A binder for this site on the ABM domain-containing protein had to cover a chemically mixed surface, where hydrophobic side chains lay among charged and polar ones across helices, strands and a long loop. Covering the former without stranding the latter away from water or a partner was the chemical problem. All structures and binding changes described here were computed predictions, and none was observed experimentally.

Target sequence: MNRKAIEMYVVRRWYKTKPGEARRVATLVHRQAQAYHEAGQRGEFRVSYNSYTLPGDQDVVCLEWTDKTLETPTREGHTLPSEALKLGGEVRKLIESQRIEFLELLTIEKFQE

Starting minibinder, 85 residues: MSEEEEEPRLVKAKIKVLGVDLEVSGLVRNPKELKKYLKKLRKKLKKKLRKVKGLSEDAIEDIADIEVNYVEAMAQGGKDVEVIL

Here is the predicted structure of the unmutated complex.
């Protein structure tokens, strides 16, 4: 039982890819996230993209996870897999920009009546 | 918000990564000044990371992207902020 609301955040990294590269970037992002996950640095995650098959913004990739904290995978004391760093470099070559957004997960204790 | 002036706010980032210990503070009044602060933060972080044995330039850039993007996101509010990474 929780006496106080448990802080649960939704974290999203958005990547604006070079034209036509969204699926390739999504693949690399997934592999990078998997390396962090296997190292214990990130929980369950998912990767989605739009590559001219859906309405909306094109050439985009979203990496999403829920988290109790807003810690970077690079924070002191965390294992930094060399594969994750290598993959990050590959992603960087195929994108135009990236950003991170934080949202608070709406739990039943937080409902505003 | 037609006439609201932004008060200066203190943005401080404390970054500890791979033995690098960096602290950068700046007064920020608007989004342009935040961008300038983040550019300074990125430059200083990369300079220190280049001294870390065994880091490729690609790894340095990726670490800097992660750290600066987190600081940018956490510093979006209009109040003093200390970001500890």

The binder made most of its contacts through its second helix. Residues 58 to 63 faced the target's helices, while residues 65 to 74 met its strands and loop. The binder's first and third strands and its loop residue L18 also reached the target loop. Each mutant carried one substitution in the running best, initially the starting design.

With I66M in place, the running best was predicted to be matched as a binder. Isoleucine in the second helix had rested against target R13 and T72. Methionine kept both and reached P73, while binder Y70 gained a hydrogen bond to the backbone of target E71. The added contacts brought no evident benefit, and I66 stayed.

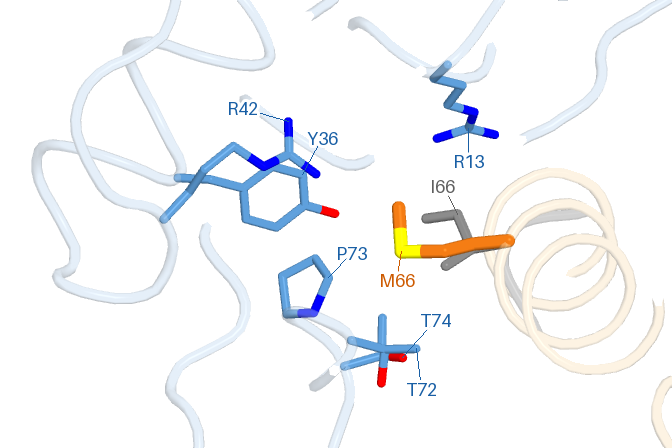
I66M near target R13, Y36, T72, P73 and T74, with the old side chain gray, the new one orange and target residues blue. These views use one predicted model apiece and draw its polar contacts as dashes; some don't hold up in repeat predictions, and the text doesn't count them.

E67L in the binder was predicted to give a far poorer binder than the running best. The glutamate had hydrogen-bonded to target T74, which leucine's side chain cannot do, and the mutant could not be placed reliably on the target. The loop probably needed a polar partner here, though there was no dependable structure to confirm it. E67 was kept.

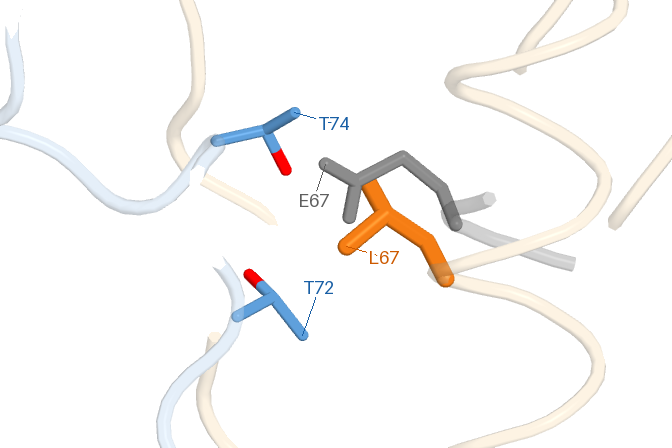
E67L with target T72 and T74.

Set against the running best, the D58E variant bound about the same in the model. Aspartate had touched target G89 and formed a salt bridge with K93. Glutamate kept only the G89 contact, and binder A73 picked up target I100. The salt bridge appeared dispensable, and D58 remained.

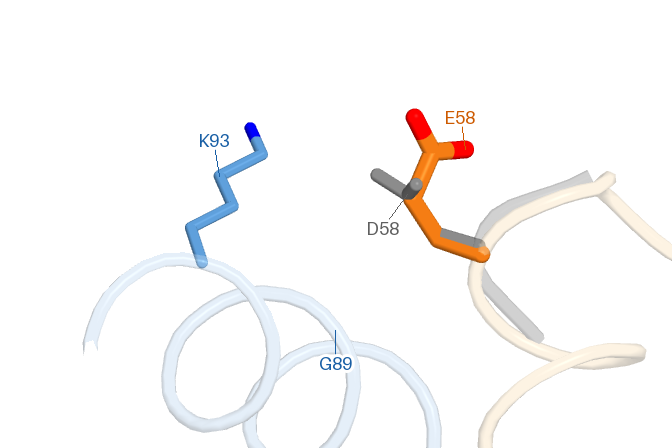
D58E with target G89 and K93.

In mutant E61Q, predicted target binding was preserved. The glutamate's salt bridge to target R92 became a hydrogen bond from the neutral amide, with the side chain still lying along the arginine. Binder A73 again reached target I100. A charge seemed unnecessary at this helix position, but the substitution was not carried forward.

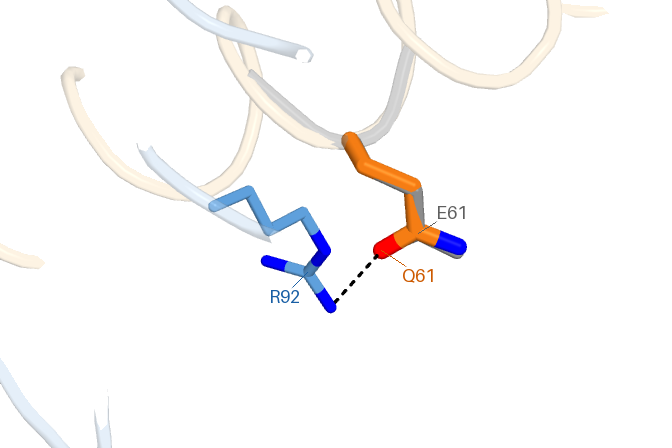
E61Q beside target R92.

The computed affinity of L85Q showed no real departure from the running best. Leucine, ending the binder's third strand, had leaned on target T72. Glutamine kept that contact and hydrogen-bonded to T72 and to the backbone of target L70 and T72. Binder E67 and Y70 also gained contacts with this loop. The new bonds may only have repaid the cost of shedding water, and leucine stayed.

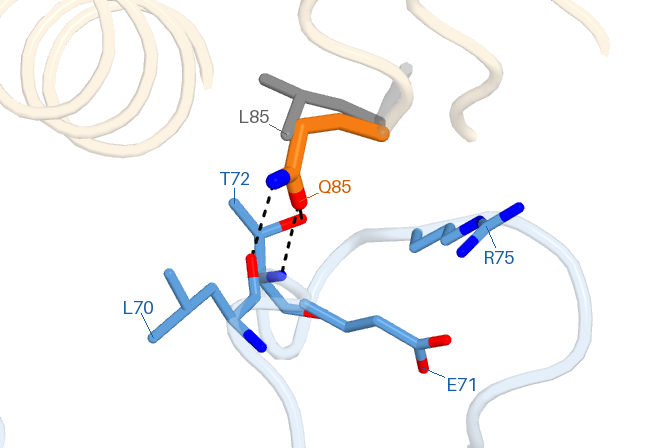
Binder L85Q with target L70, E71, T72 and R75.

Had D65E been adopted, it would have been expected only to match the running best. Aspartate, midway along the helix, had formed a salt bridge with target R92 and a hydrogen bond with Q98. Glutamate lost both but still lay against Q98, while binder A73 gained target I100. The contacts did not explain why the losses cost so little.

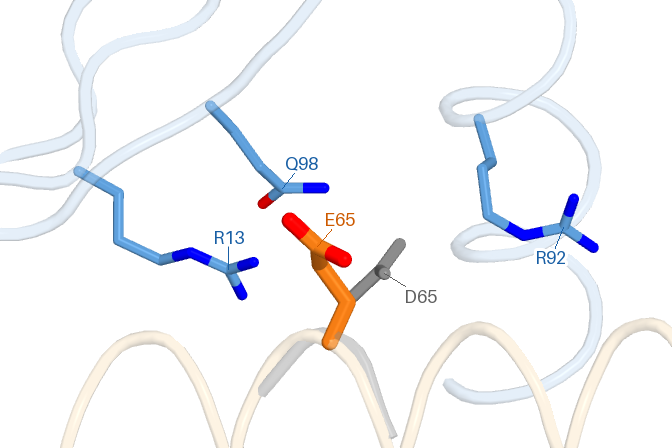
D65E with target R13, R92 and Q98.

I84R in the binder's third strand was predicted to be on par with the running best. Residue 84 had made a backbone hydrogen bond with target R75, whereas arginine found no lasting partner. Binder A73 once more met target I100. This side chain apparently mattered little, and I84 was retained.

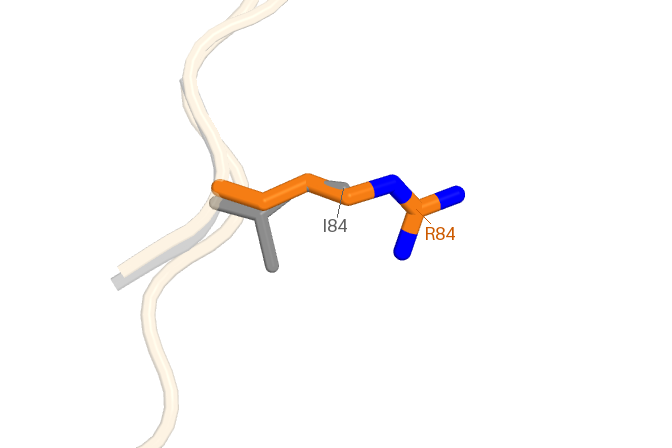
I84R, with no target residue near enough to be drawn.

Compared with the running best, the D62E variant was modelled to bind tighter. Aspartate had hydrogen-bonded to target Q32 and touched G88. One methylene longer, glutamate kept both, lay against target L85 and formed a salt bridge with R13. Binder I66 gained target P73 and T74, and binder A73 gained I100, while binder K16, D58 and I63 lost contacts with target E76, K93 and L85, respectively. A better overall seating of the helix may have accounted for the gain. D62E was carried forward.

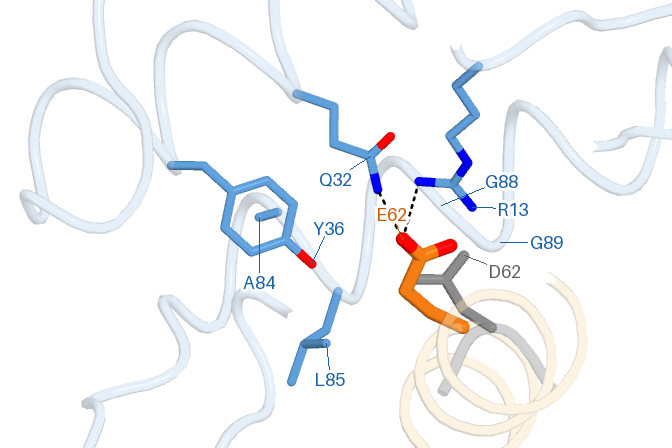
D62E with target R13, Q32, Y36, L85 and G88.

Mutant E62N left predicted binding at about the level of the new running best. Asparagine gave up target R13, Q32 and L85, stayed against G88, touched R92 and hydrogen-bonded to Q98. Neighbouring contacts rearranged, with binder N69 now bonding to target R13. Since asparagine is neutral and as short as aspartate, neither charge nor length alone explained glutamate's earlier advantage. Different polar networks seemed able to serve, and E62 stayed.

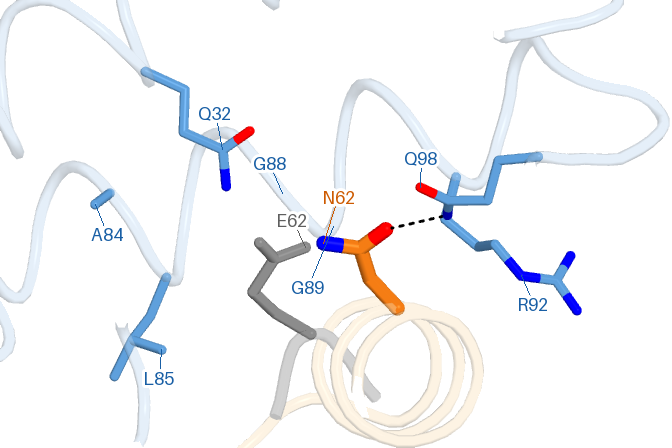
E62N with target Q32, L85, G88, R92 and Q98.

The predicted affinity of A73F marked a decline from the running best. Alanine, late in the helix, had fitted against target I100 and F102, but phenylalanine touched only F102. Binder M74 lost target F102 and binder D65 lost its hydrogen bond to Q98, although new contacts, including salt bridges, appeared earlier in the helix. The rigid ring probably fitted this hydrophobic patch poorly, and it was dropped.

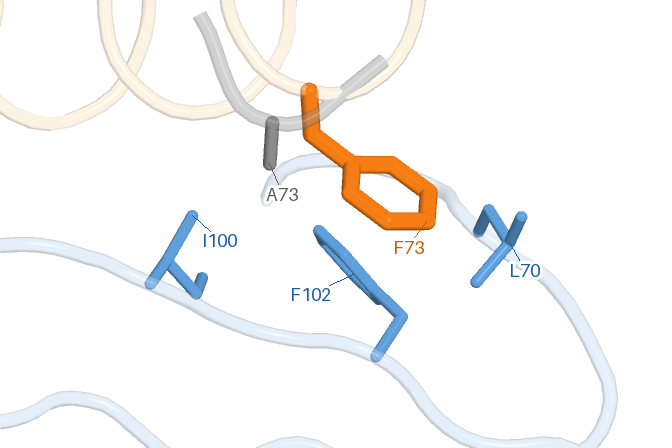
A73F with target L70, I100 and F102.

With N69R introduced, the running best was predicted to remain the better binder. Asparagine had sat against target Q98 and I100 and hydrogen-bonded to Q98. Arginine kept the packing without the bond, and binder I66 lost target T74. A long, positive side chain may have been ill suited to a spot near target I100 and R13. The substitution was discarded.

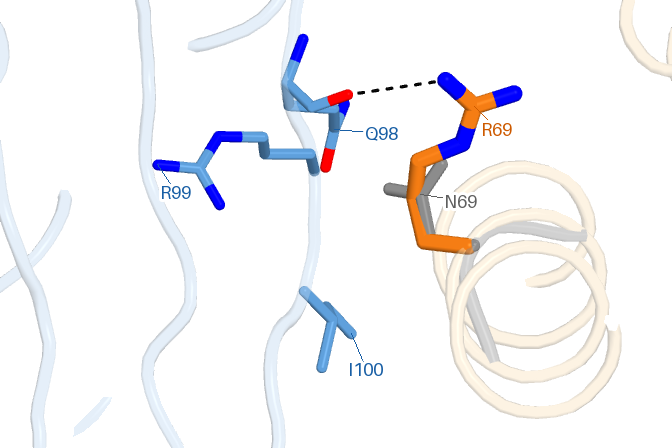
N69R with target Q98, R99 and I100.

N69I in the binder gave what was predicted to be a better binder than the running best. Isoleucine also gave up the hydrogen bond to target Q98, but it packed against R13 as well as Q98 and I100. Binder K16 regained its backbone bond with target E76. Taken with the arginine result, this suggested that the target's strand surface preferred a compact nonpolar group, able to rest on the aliphatic parts of its side chains. N69I joined D62E in the running best.

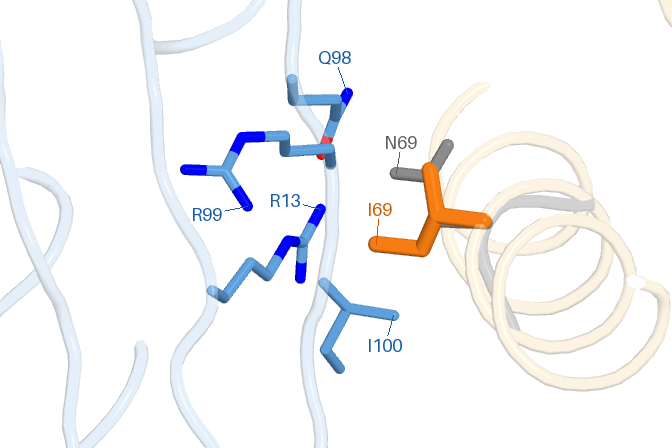
N69I with target R13, Q98, R99 and I100.

The I66D variant and the running best were computed to bind about equally. Aspartate lost isoleucine's contact with target T72, kept P73 and T74, and formed a salt bridge with R13, while binder E62 lost its own bridge to that arginine. Binder E67 picked up target T72. Contacts seemed largely to have changed hands, and I66 was kept.

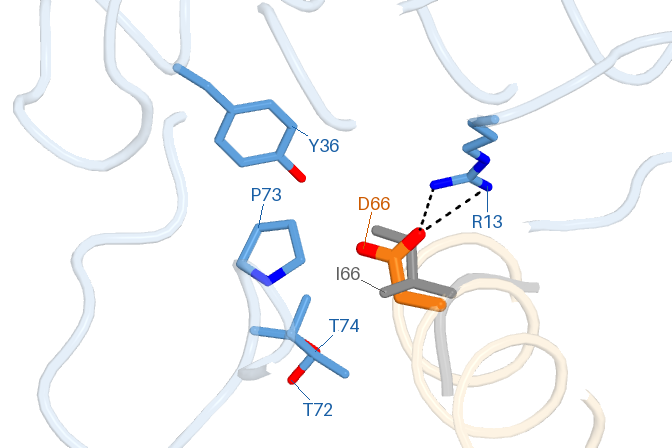
I66D with target R13, Y36, T72, P73 and T74.

In mutant L18R, predicted target binding was enhanced. Leucine in the binder's loop had touched only target L80. Arginine kept that contact, hydrogen-bonded to the backbone of target T74, R75 and H78, and made a backbone hydrogen bond with E76. Its guanidinium, which can donate to several carbonyls at once, plausibly suited the exposed loop. Elsewhere, binder K16 lost its bond to target E76, and binder E62 switched its salt bridge from target R13 to R92 and bonded to Y36. L18R was carried forward.

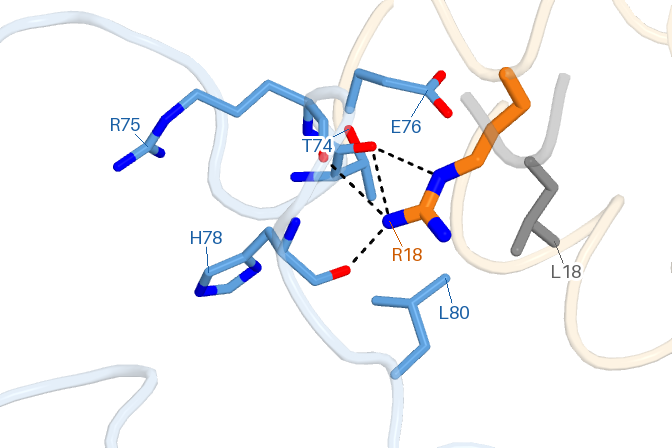
L18R with target T74, R75, E76, H78 and L80.

For E62K, the computed affinity fell far below that of the running best. Glutamate had been hydrogen-bonded to target Q32 and Y36, packed against L85 and paired with R92. With lysine, no trustworthy bound arrangement emerged. As neutral asparagine had been tolerated earlier, the likely trouble was a positive charge near target R13 and R92, more than the loss of a negative one. E62 remained.

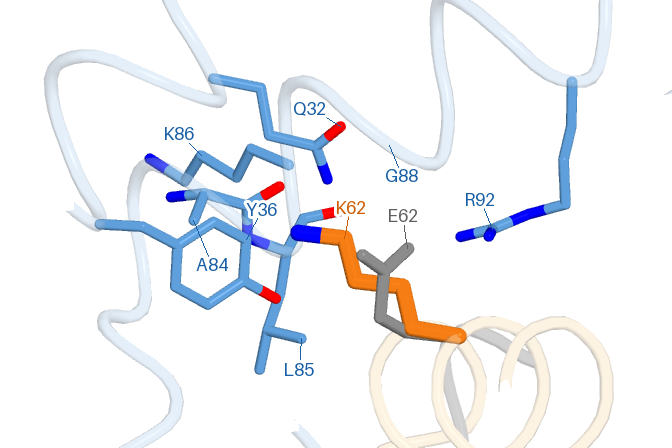
E62K laid onto the earlier design's pose, with target Q32, Y36, L85, G88 and R92.

Had K12R gone ahead, it would have been expected simply to equal the running best. Neither lysine nor arginine at this first-strand position held a steady contact with the target. Binder G19 gained a backbone hydrogen bond with target E76 to no apparent effect, and K12 stayed.

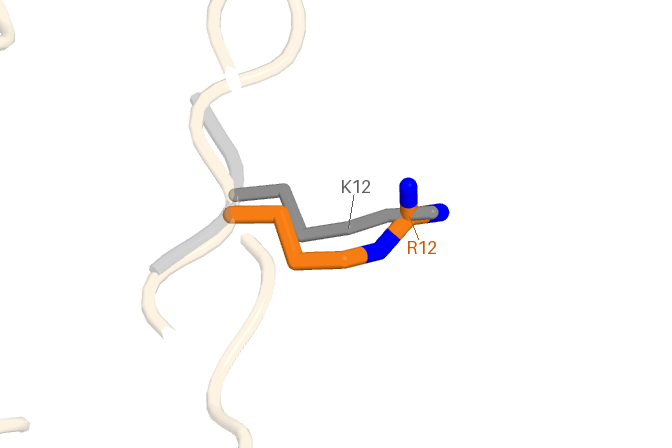
K12R, with no target residue close enough to appear.

A73M in the binder was modelled as on par with the running best. Methionine kept alanine's contacts with target I100 and F102 and added E101, while binder E62 regained a salt bridge with target R13. A flexible chain could apparently adapt where phenylalanine's ring could not, so size alone was not the obstacle. A73 was retained.

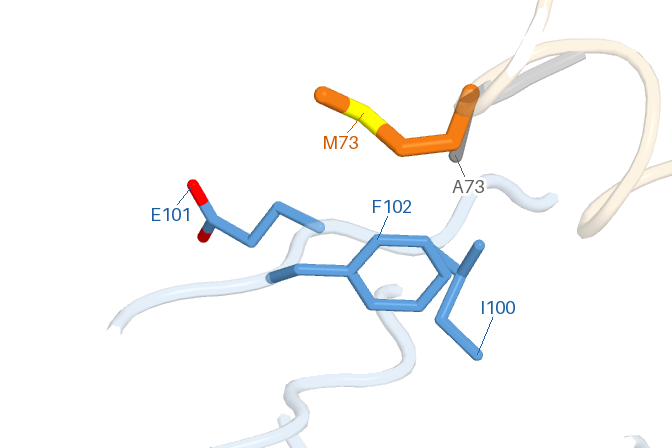
A73M with target I100, E101 and F102.

Against the running best, the binder's L85Y variant was predicted to bind far more weakly. Leucine had rested on target T72, whereas tyrosine made no persistent contact. The binder shifted on the target, and its R18 lost the hydrogen bond to the backbone of target R75. Since glutamine had been tolerated earlier, the bulky ring was a likelier cause than polarity. The substitution was rejected.

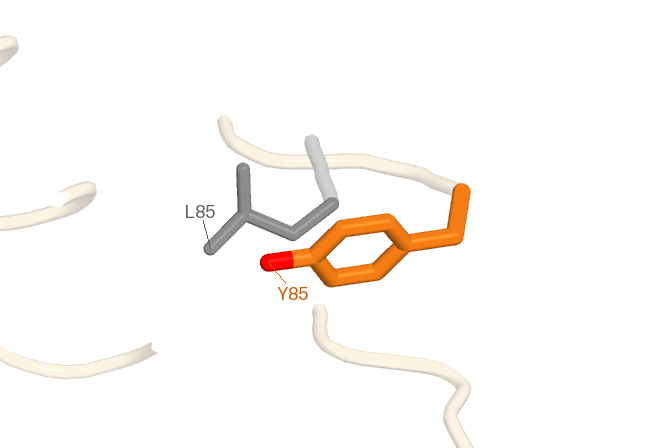
Binder L85Y, with the old binder laid onto the new pose and no target residue near enough to be drawn.

The best design overall combined D62E, N69I and L18R. It was predicted to bind far better than the starting design, and its interface was modelled with confidence.

Final sequence: MSEEEEEPRLVKAKIKVRGVDLEVSGLVRNPKELKKYLKKLRKKLKKKLRKVKGLSEDAIEEIADIEVIYVEAMAQGGKDVEVIL

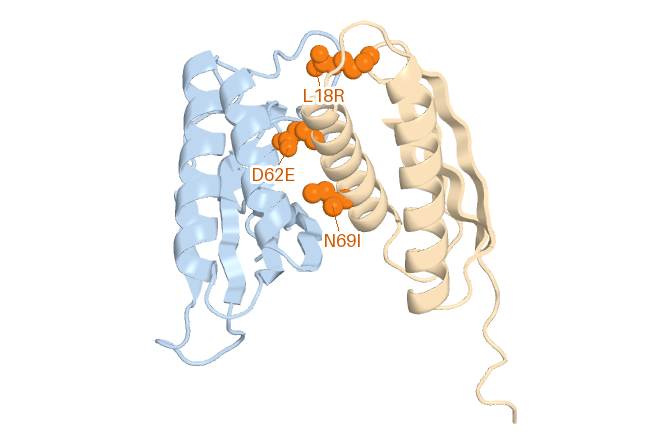
The final complex, with the target pale blue, the binder pale orange and the side chains changed by L18R, D62E and N69I as orange spheres.

For this target, the predictions favored a binder helix that was polar and acidic toward target Q32, Y36 and R92, and nonpolar toward I100 and F102. Binder position 62 did best with glutamate or asparagine, and position 69 with a compact hydrophobe such as isoleucine. Alanine or methionine served at 73, between Y70 and M74, which covered the same patch but were never varied. Along the target's loop, the predictions favored binder arginine at 18 to bond with the backbone, glutamate at 67 to bond with target T72 and T74, and leucine or glutamine at 85. Binder positions 12, 58, 61, 65, 66 and 84 tolerated the substitutions tried without gaining from them. The predictions argued against positive side chains at binder positions 62 and 69, aromatic rings at 73 and 85, and leucine in place of the glutamate at 67.